The binder covers the open face of the target's curved sheet, along with the helices that close off one end of it. This surface is mixed. Its middle is a greasy hollow lined with leucine, isoleucine, valine and phenylalanine, while its edges carry exposed strand backbone, serines and several arginines. A good partner has to fill the first and answer the polarity and charge of the second.

The target is a Bet v I/Major latex protein domain-containing protein from Taxus chinensis, a family known for its large internal hydrophobic cavity. The binder is an 84-residue, three-helix minibinder. Nothing here has been tested at the bench: the structures and the effects on binding are all model predictions.

Target sequence: MVTERVTVQIESSVEAKRLWNALVVDGHNLLAKQLPEICSGVTFLHGDGGVGSIKQINFSTTANRPGSSYVRERVDELDEDNFVYRFSHVKGGELVNKLVSAQFQLKIMRKIRASTRRTLLFLTTKDKWSR
Starting binder: DDNNFTESLTKKQKKELKKLIKKAEKASSKDEEEKLKVLKEIHKTINSIPKEVEKEIPDEDKRFKASVFLFLLAFFLVRIVFLN

Backbone model:
Amino acid sequence: MVTERVTVQIESSVEAKRLWNALVVDGHNLLAKQLPEICSGVTFLHGDGGVGSIKQINFSTTANRPGSSYVRERVDELDEDNFVYRFSHVKGGELVNKLVSAQFQLKIMRKIRASTRRTLLFLTTKDKWSR
Amino acid sequence: DDNNFTESLTKKQKKELKKLIKKAEKASSKDEEEKLKVLKEIHKTINSIPKEVEKEIPDEDKRFKASVFLFLLAFFLVRIVFLN
């Protein structure tokens, strides 16, 4: 079993709660609205966005891509006090029997430097592959 | 346009992001080595453009929209490369 981890860090002057509300609370609406050429919609198959909810993300450009026209993800953790959002791959995509699991984390941290407020966004993936 | 979060991005930045999207879509059918190369390119592009946004766009609401778009795109591209 092979584990891969990718972390992306982005710095922003945008206030952390504003980013959280857009990316986590409203992210399912904004994704299809702002990226309609690659995402046709997000549907809640279970729940309303809280822990245990299942979202289906539908792809707009599946005709040019082998595999599933969607991915399904489960909300594992929502921590609004610390701006931590974790979710896991459930089904869909091209990952035919090689991917055991994929887990994702969005974390937002506040940083104050020289009287200037800064926000750090961490996007982390953790994937497990069979064999 | 109020519904266009990319309005404040330059034409050059938009072209770079479109190119990255196409690379991510093509990489989804490739082996793990090629996917990893594309993820590194996603990381590089997603680090450089936000720095330009912070320097070049003084209006807070326009920076917010551009930042949200870039973060959403990063989330989506990582999903495409790893899950397809």

In the starting model, helix 3 of the binder does most of the greasy work. Its Phe71, Leu72, Phe75 and Phe76 sit among target residues such as Leu23, Leu31, Phe59 and Leu123. Around them, binder Glu54 pairs with target Arg118 and hydrogen-bonds to Ser12 and Ser13, Asp61 pairs with Arg18, and Arg79 pairs with Glu73. This is the first working design, and each mutant below is compared with the working design of its moment.

The first mutant combines H43Q, F64Y and F82M. His43, on helix 2, hydrogen-bonds to the backbone of target Thr7 and packs against Val8; Phe64 covers Val14, Arg18 and Ala22; Phe82 touches Val6 and Asp127. The predicted effect is close to nil, so the working design stays. Gln43 keeps Val8 but loses the hydrogen bond, Tyr64 keeps all its neighbors, and Met82 moves to Thr125 and Asp127. The swaps are probably similar enough in size to preserve most of the packing.

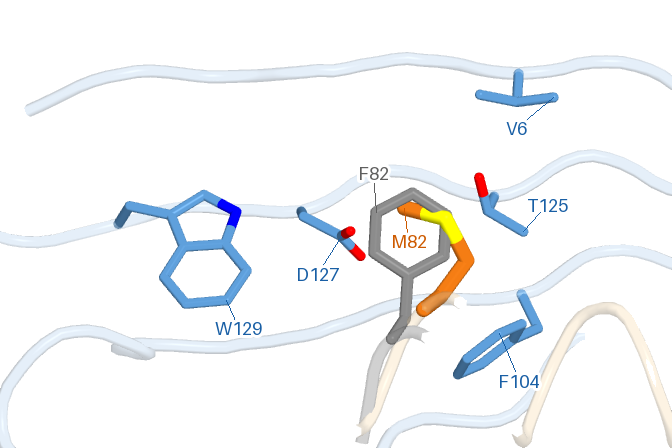
Close-up of F82M with target residues Val6, Phe104, Thr125, Asp127 and Trp129; the old side chain is gray, the new one orange and the target's residues blue. Throughout, dashed lines are the polar contacts of just the one model drawn; the text counts only contacts that most of the models share.

Next come E54S, F64E and V78T. Glu54 holds target Ser12, Ser13 and Arg118, Phe64 lies over Val14, Arg18 and Ala22, and Val78 packs on Thr125. This mutant is predicted to weaken binding, and the working design is kept. Glu64 does gain a salt bridge with Arg18, but Ser54 only grazes Ser13 and Thr78 has little hold. A likely reason is that the short, neutral Ser54 cannot replace the charge pairing with Arg118, though the three swaps are not separated.

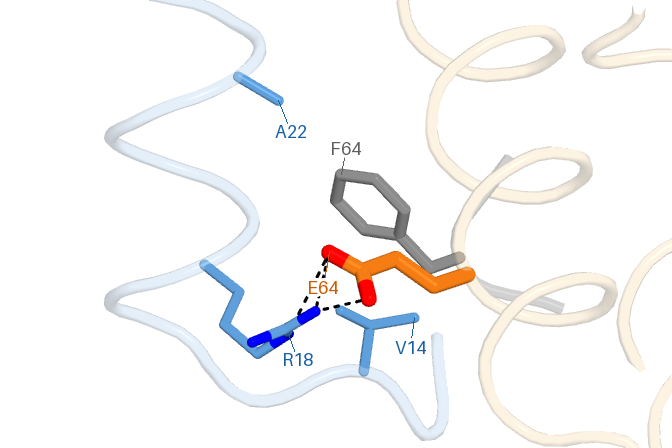
Close-up of F64E with target residues Val14, Arg18 and Ala22.

F5L and H43Q are tried together. Phe5, in the loop before helix 1, packs on target Leu30 and Gln34 and hydrogen-bonds to Gln34 through its own backbone; His43 has the Thr7 and Val8 contacts described above. The modelled interaction gets weaker, so neither swap is kept. Leu5 retains the Gln34 contacts but loses Leu30, and Gln43 again keeps only Val8. The smaller side chain at position 5 may cover less of the surface, but the pair can't be untangled.

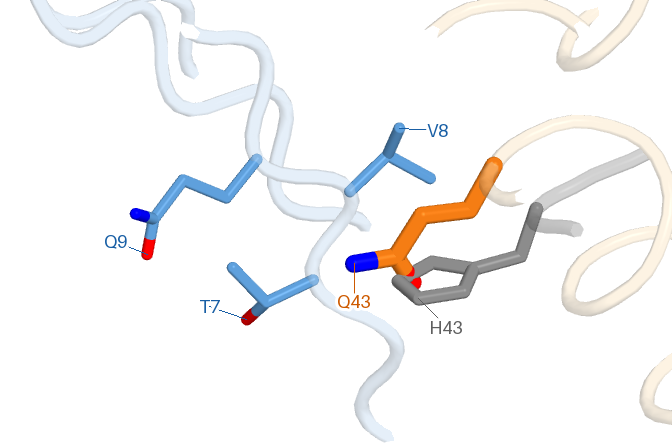
Close-up of H43Q with target residues Thr7, Val8 and Gln9.

Another mutant carries N4A, E54D and D61R. Asn4 only brushes target Gln34, Glu54 anchors Ser12, Ser13 and Arg118, and Asp61 forms a salt bridge with Arg18. The prediction is a large loss, and the working design stands. Asp54 still hydrogen-bonds to Ser13 but no longer pairs with Arg118, while Arg61 has no lasting contact. Asp is shorter than Glu, and D61R puts a positive charge where a negative one had faced an arginine; either could contribute.

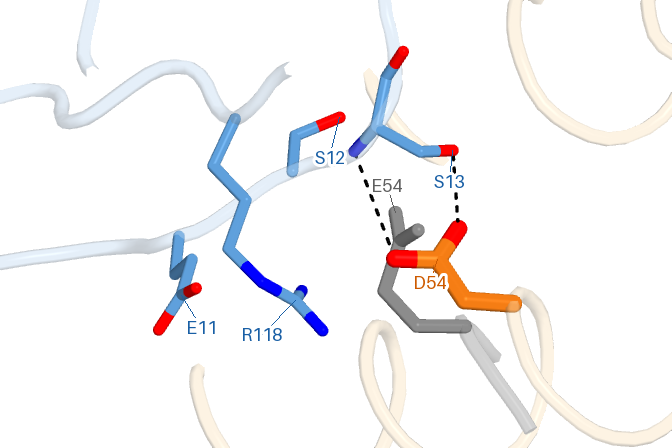
Close-up of E54D with target residues Glu11, Ser12, Ser13 and Arg118.

F64W, S67P and L73P all fall on helix 3. Phe64 covers Val14, Arg18 and Ala22 of the target, Ser67 lightly meets Ser12 and Val14, and Leu73 packs on Leu35. Binding is predicted to be far weaker, and nothing carries forward. The model cannot place the mutant's interface reliably, so there are no new contacts to interpret. Proline tends to disrupt helices, and two of them in the main contact helix are a plausible cause.

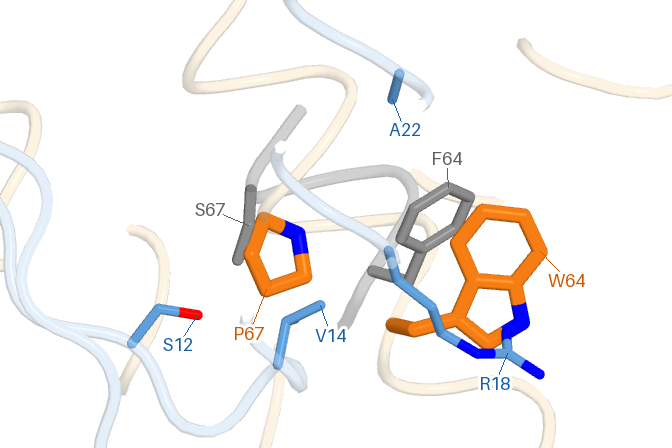
Close-up of F64W and S67P with target residues Ser12, Val14, Arg18 and Ala22.

With K18I, F64Y and F69K, the first position has no steady target contact, Phe64 sits on Val14, Arg18 and Ala22, and Phe69 packs on Gln34 and Leu35. The predicted loss is large, and the working design doesn't change. Tyr64 gives up Ala22, Lys69 gives up Leu35, and nearby Phe5 loses its hold on Leu30 and Gln34. A charged lysine is probably a poor substitute for an aromatic ring beside Leu35, although its share of the loss isn't isolated.

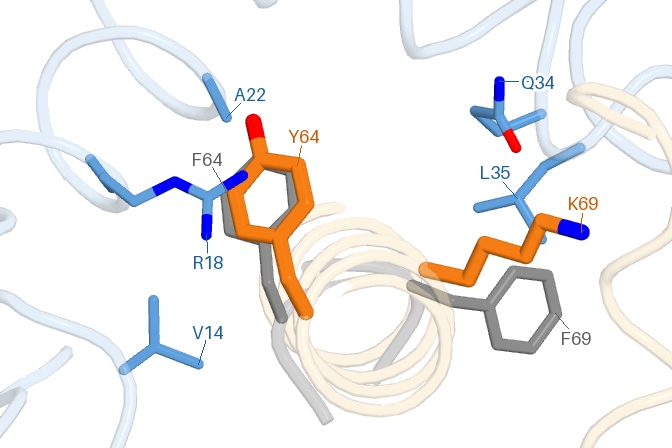
Close-up of F64Y and F69K with target residues Val14, Arg18, Ala22, Gln34 and Leu35.

E32L and F82W change one residue on helix 2 and one near the end of helix 3. Glu32 makes only slight contact with target Lys98 and Trp129, while Phe82 packs on Val6 and Asp127. The model sees no real difference, so the working design remains. Leu32 now packs on Trp129, and Trp82 hydrogen-bonds to Asp127 and reaches Trp129 but leaves Val6. Contacts gained and lost may roughly cancel.

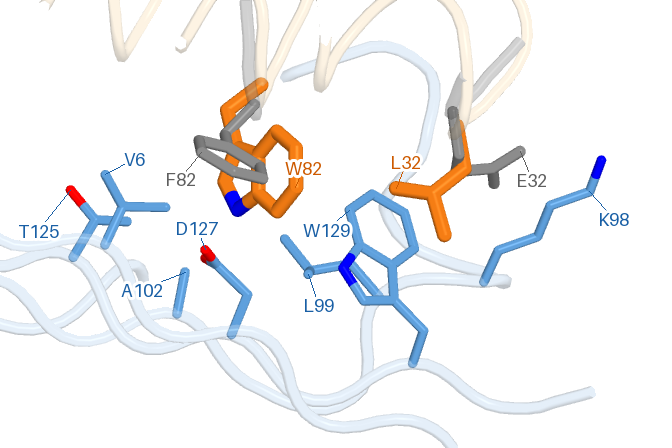
Close-up of F82W and E32L with target residues Val6, Lys98, Leu99, Ala102, Thr125, Asp127 and Trp129.

K18R, E32M and L36A lie toward the edge. Lys18 touches nothing steadily, Glu32 grazes target Lys98 and Trp129, and Leu36 grazes Glu4. Predicted binding holds level, and the swaps are dropped. Met32 packs on Glu4 and Trp129, while Arg18 and Ala36 have no steady partner. Since the old residues do so little here, a small effect is unsurprising.

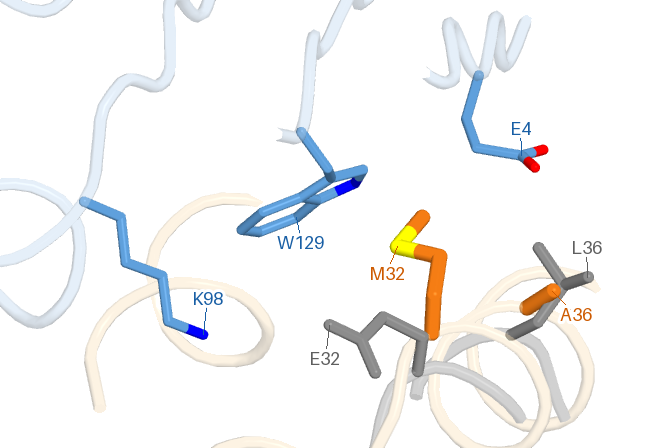
Close-up of E32M and L36A with target residues Glu4, Lys98 and Trp129.

The next mutant has S29V, F64D and F69Y. Ser29, on helix 1, just reaches target Pro66; Phe64 covers Val14, Arg18 and Ala22; Phe69 packs on Gln34 and Leu35. The modelled interaction gets stronger, and all three swaps enter the working design. Asp64 forms a salt bridge with Arg18 while still touching Val14, and Tyr69 keeps its packing and adds a hydrogen bond to Glu37. Opposite charge beside Arg18 is a reasonable explanation, but the gain belongs to the trio. F64E made the same salt bridge in a losing combination, so the charge alone doesn't guarantee a gain.

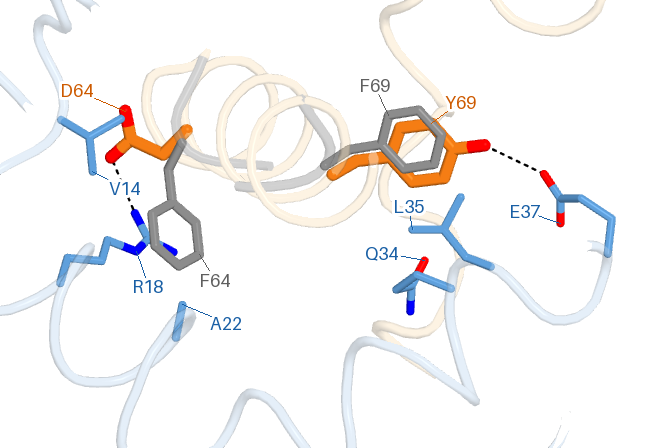
Close-up of F64D and F69Y with target residues Val14, Arg18, Ala22, Gln34, Leu35 and Glu37.

On that new background come E25D, F76A and F82Y. Glu25 packs on target Ala63, Phe76 fills a pocket of Leu31, Ile38, Ile57 and Phe59, and Phe82 spans Val6, Phe104 and Thr125. The prediction shows no clear change, and the working design is retained. Asp25 pairs with Arg65 and hydrogen-bonds to Thr62 and Asn64, Tyr82 hydrogen-bonds to Asp127, and Ala76 hardly reaches its old neighbors. Losing so much of Phe76 at so little predicted cost is odd; the new polar contacts may compensate, but the contacts don't settle it.

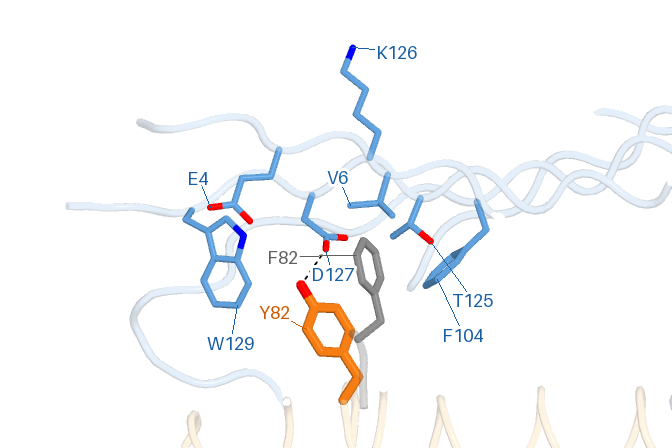
Close-up of F82Y with target residues Glu4, Val6, Phe104, Thr125, Lys126, Asp127 and Trp129.

E54N and L72H follow. In this model Glu54 hydrogen-bonds to target Ser13 and pairs with Arg117, and Leu72 packs on Leu23 and Leu30. Binding is predicted to weaken severely, so both are discarded. Asn54 keeps Ser13 but not the salt bridge; His72 stays near the leucines and hydrogen-bonds to Gln34 and the backbone of Ala22. Putting a polar ring among leucines and removing a charge opposite an arginine both look unfavorable, and either may be responsible.

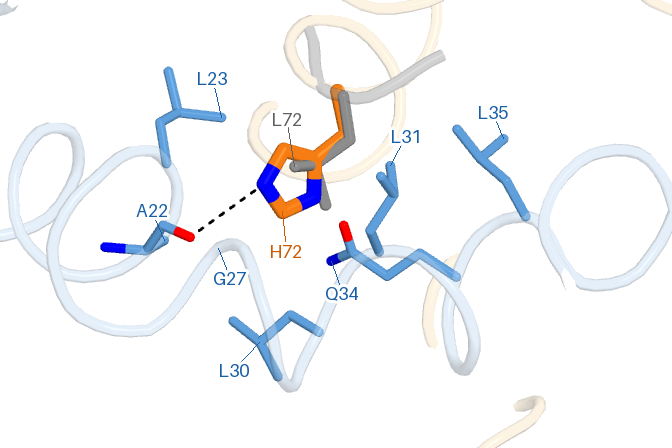
Close-up of L72H with target residues Ala22, Leu23, Gly27, Leu30, Leu31, Gln34 and Leu35.

In the E54Y and F82Q mutant, Glu54 starts with the same Ser13 and Arg117 contacts, and Phe82 packs across target Val6, Phe104 and Thr125. The predicted effect is strongly negative, leaving the working design as it was. Tyr54 finds Ser12 and Ser13 but cannot form the salt bridge, and Gln82 is left with a faint touch on Val6. Loss of charge at one site and of greasy bulk at the other would both fit.

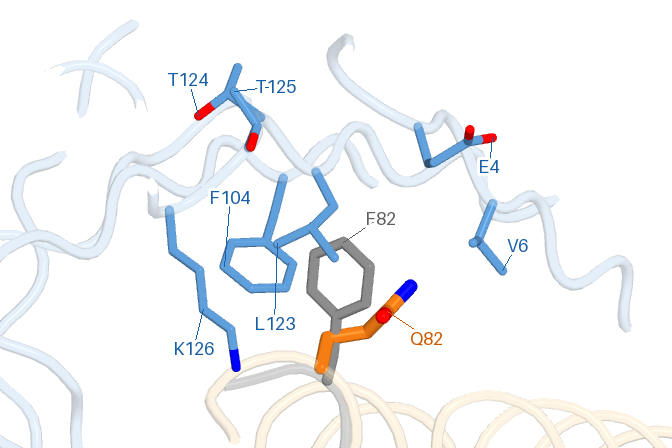
Close-up of F82Q with target residues Glu4, Val6, Phe104, Leu123, Thr124, Thr125 and Lys126.

H43Q returns, now with P50I. His43 packs on target Val8 and hydrogen-bonds to the backbone of Gln9, while Pro50, also on helix 2, has no steady contact. This pair brings a predicted gain, and both swaps join the working design. Gln43 keeps those interactions and also packs on Gln9, and Ile50 packs on Ser12. The larger, greasy Ile50 may add useful contact. H43Q brought no gain in its earlier combinations, but the background differs and the pair isn't split.

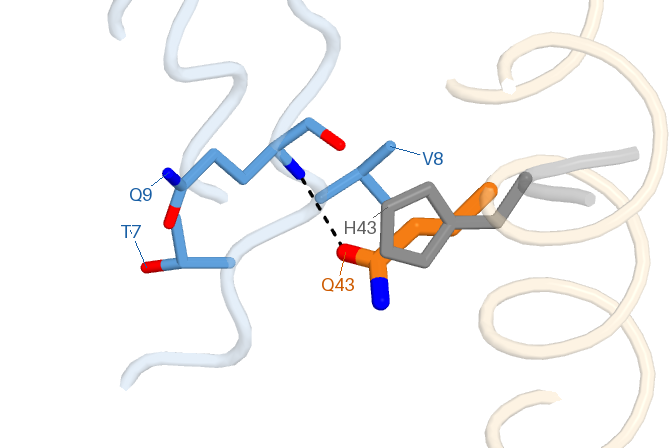
Close-up of H43Q with target residues Thr7, Val8 and Gln9.

N3G, N4D and L83S work at the chain ends. Asn3 hydrogen-bonds to target Gln34 through its backbone, Asn4 grazes Gln34, and Leu83 packs on Phe59 and Val71. There is no clear predicted shift, and the working design holds. Gly3 keeps its backbone bond, Asp4 still grazes Gln34, and Ser83 keeps Phe59 but drops Val71. A backbone contact can survive a side-chain change, which may help explain the result.

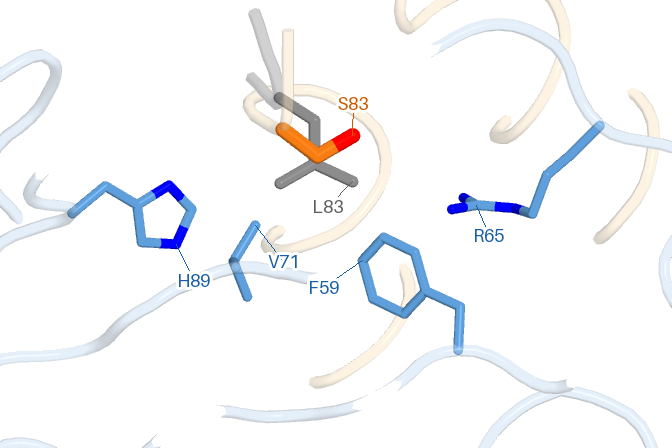
Close-up of L83S with target residues Phe59, Arg65, Val71 and His89.

I50M and S67G test two helix positions facing the target's serine edge. Ile50 packs on Ser12, and Ser67 barely meets Val14. Predicted binding is essentially unchanged, so neither is adopted. Met50 still packs on Ser12 and Gly67 still brushes Val14, though Glu54 loses its hydrogen bond to Ser13. Met and Ile are both greasy and of similar bulk, consistent with a small effect.

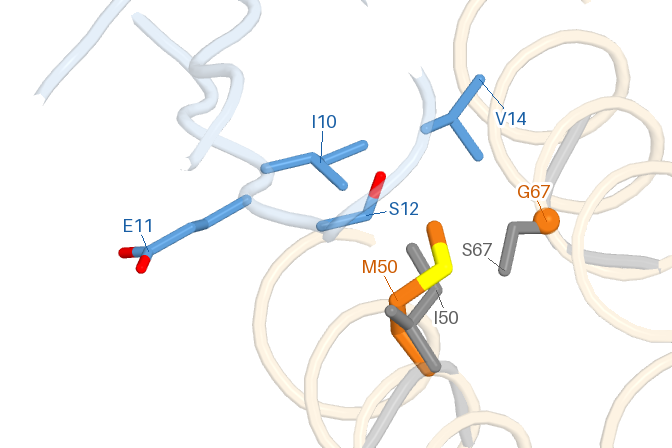
Close-up of I50M and S67G with target residues Ile10, Glu11, Ser12 and Val14.

Q43K is paired with I50M. Gln43 packs on target Val8 and Gln9 and hydrogen-bonds to the backbone of Gln9; Ile50 packs on Ser12. The model rates this mutant about level with the working design, which stays. Lys43 retains only Val8, and Met50 retains Ser12. The lost hydrogen bond has no visible cost, and the contacts don't say why.

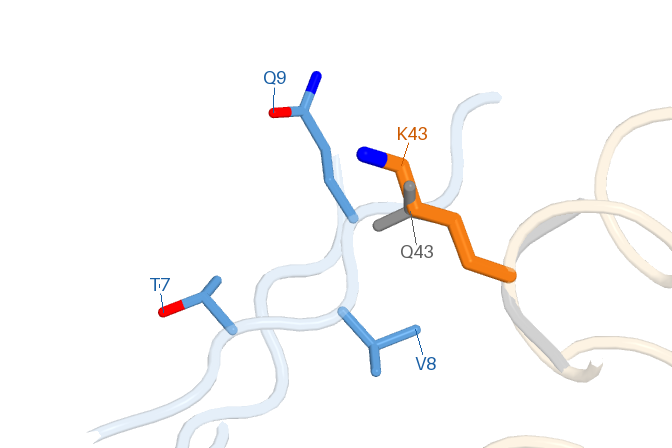
Close-up of Q43K with target residues Thr7, Val8 and Gln9.

F76L and F82M trim two aromatics on helix 3. Phe76 packs on target Leu31, Leu35, Ile38 and Phe59, and Phe82 on Phe104, Thr125 and Asp127. The predicted effect is negligible, and the phenylalanines remain. Leu76 keeps Leu31 and Ile38, while Met82 keeps Phe104 and Thr125. Both new side chains are still greasy, which probably softens the loss of area.

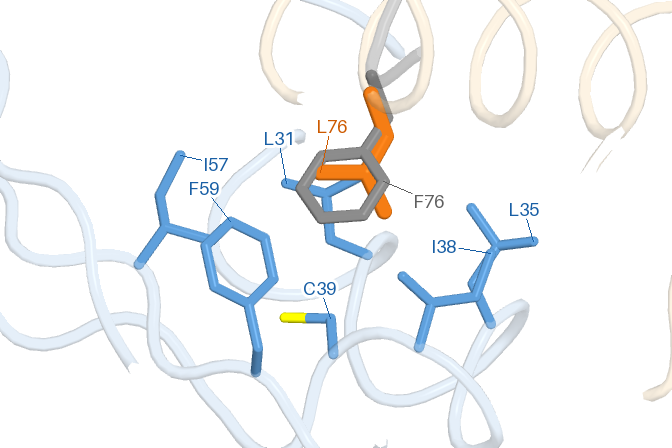
Close-up of F76L with target residues Leu31, Leu35, Ile38, Cys39, Ile57 and Phe59.

V29F, N47K and F71Y come as a set. Val29 packs on target Pro66, Asn47 packs on Ile10 and hydrogen-bonds to the backbone of Gln9 and Glu11, and Phe71 is buried among Ile10, Leu19, Leu23 and Leu121. No meaningful difference is predicted, and the working design is untouched. Phe29 still meets Pro66, Lys47 keeps only Ile10, and Tyr71 keeps the greasy contacts while hydrogen-bonding to Ser12 and to the backbone of Ile10, Ser12 and Thr119. The polar contacts gained at 71 may offset those lost at 47.

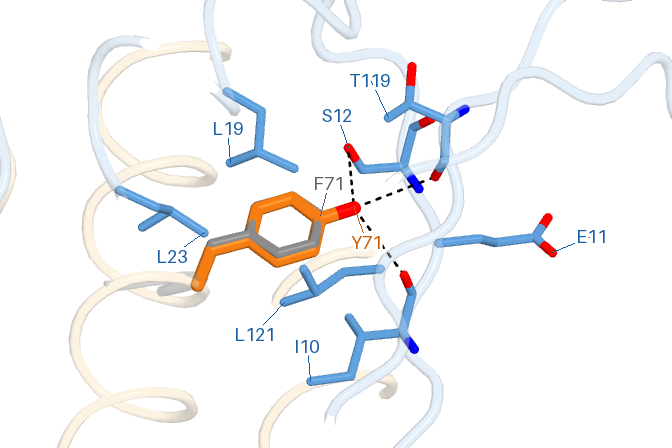
Close-up of F71Y with target residues Ile10, Glu11, Ser12, Leu19, Leu23, Thr119 and Leu121.

F5W and F71M alter two more aromatics. Phe5 packs on target Gln34 and bonds to it through its backbone, and Phe71 fills the Ile10, Leu19, Leu23 and Leu121 pocket. Binding is predicted to stay about where it is, and the swaps are not taken up. Trp5 regains Leu30 and keeps Gln34; Met71 loses Leu23 but gains Val14. Larger bulk at one site may balance the change at the other.

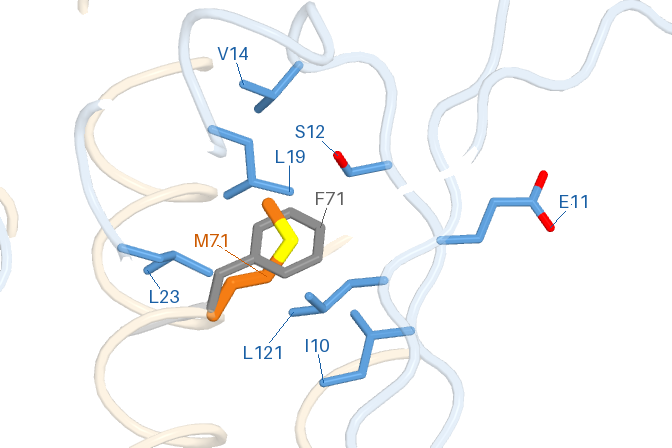
Close-up of F71M with target residues Ile10, Glu11, Ser12, Val14, Leu19, Leu23 and Leu121.

The overall best is therefore the working design carrying S29V, H43Q, P50I, F64D and F69Y. Its predicted gain over the start is large, and the model is confident of its interface.

Final binder: DDNNFTESLTKKQKKELKKLIKKAEKASVKDEEEKLKVLKEIQKTINSIIKEVEKEIPDEDKRDKASVYLFLLAFFLVRIVFLN

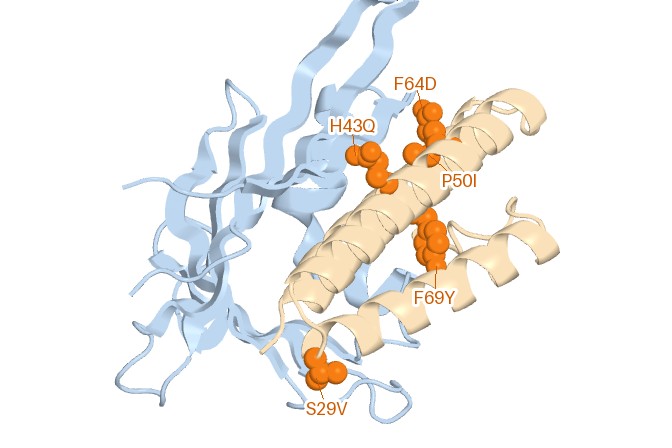
The whole final complex, with the target in pale blue, the binder in pale orange and the side chains that differ from the start as orange spheres.

So what does this target want from a binder? The predictions favor a greasy ridge on helix 3, with Phe71, Leu72, Phe75 and Phe76 facing the target's hydrophobic hollow. Exact shape seems negotiable: position 71 tolerates Tyr or Met, and 76 tolerates Leu and even Ala, each in combination with other swaps. Position 82 accepts Met, Trp or Tyr, but Gln appears only in a mutant with a large predicted loss. Polar His at 72 and Lys at 69 also appear only in strongly losing sets, whereas Tyr69 belongs to a winning one.

At the edges, the predictions favor acids facing arginines. Keep Glu54 near Ser13 and Arg118: Ser, Asp, Asn and Tyr there all come with predicted losses, though always beside other swaps. Keep Asp61 opposite Arg18, and consider Asp64 there too, remembering that Glu64 did not rescue its own mutant. On helix 2, Gln43 suits the strand edge at Val8 and Gln9, and a greasy Ile or Met at 50 can rest on Ser12. Avoid proline within helix 3, and expect little from positions such as 18 that never settle on the target.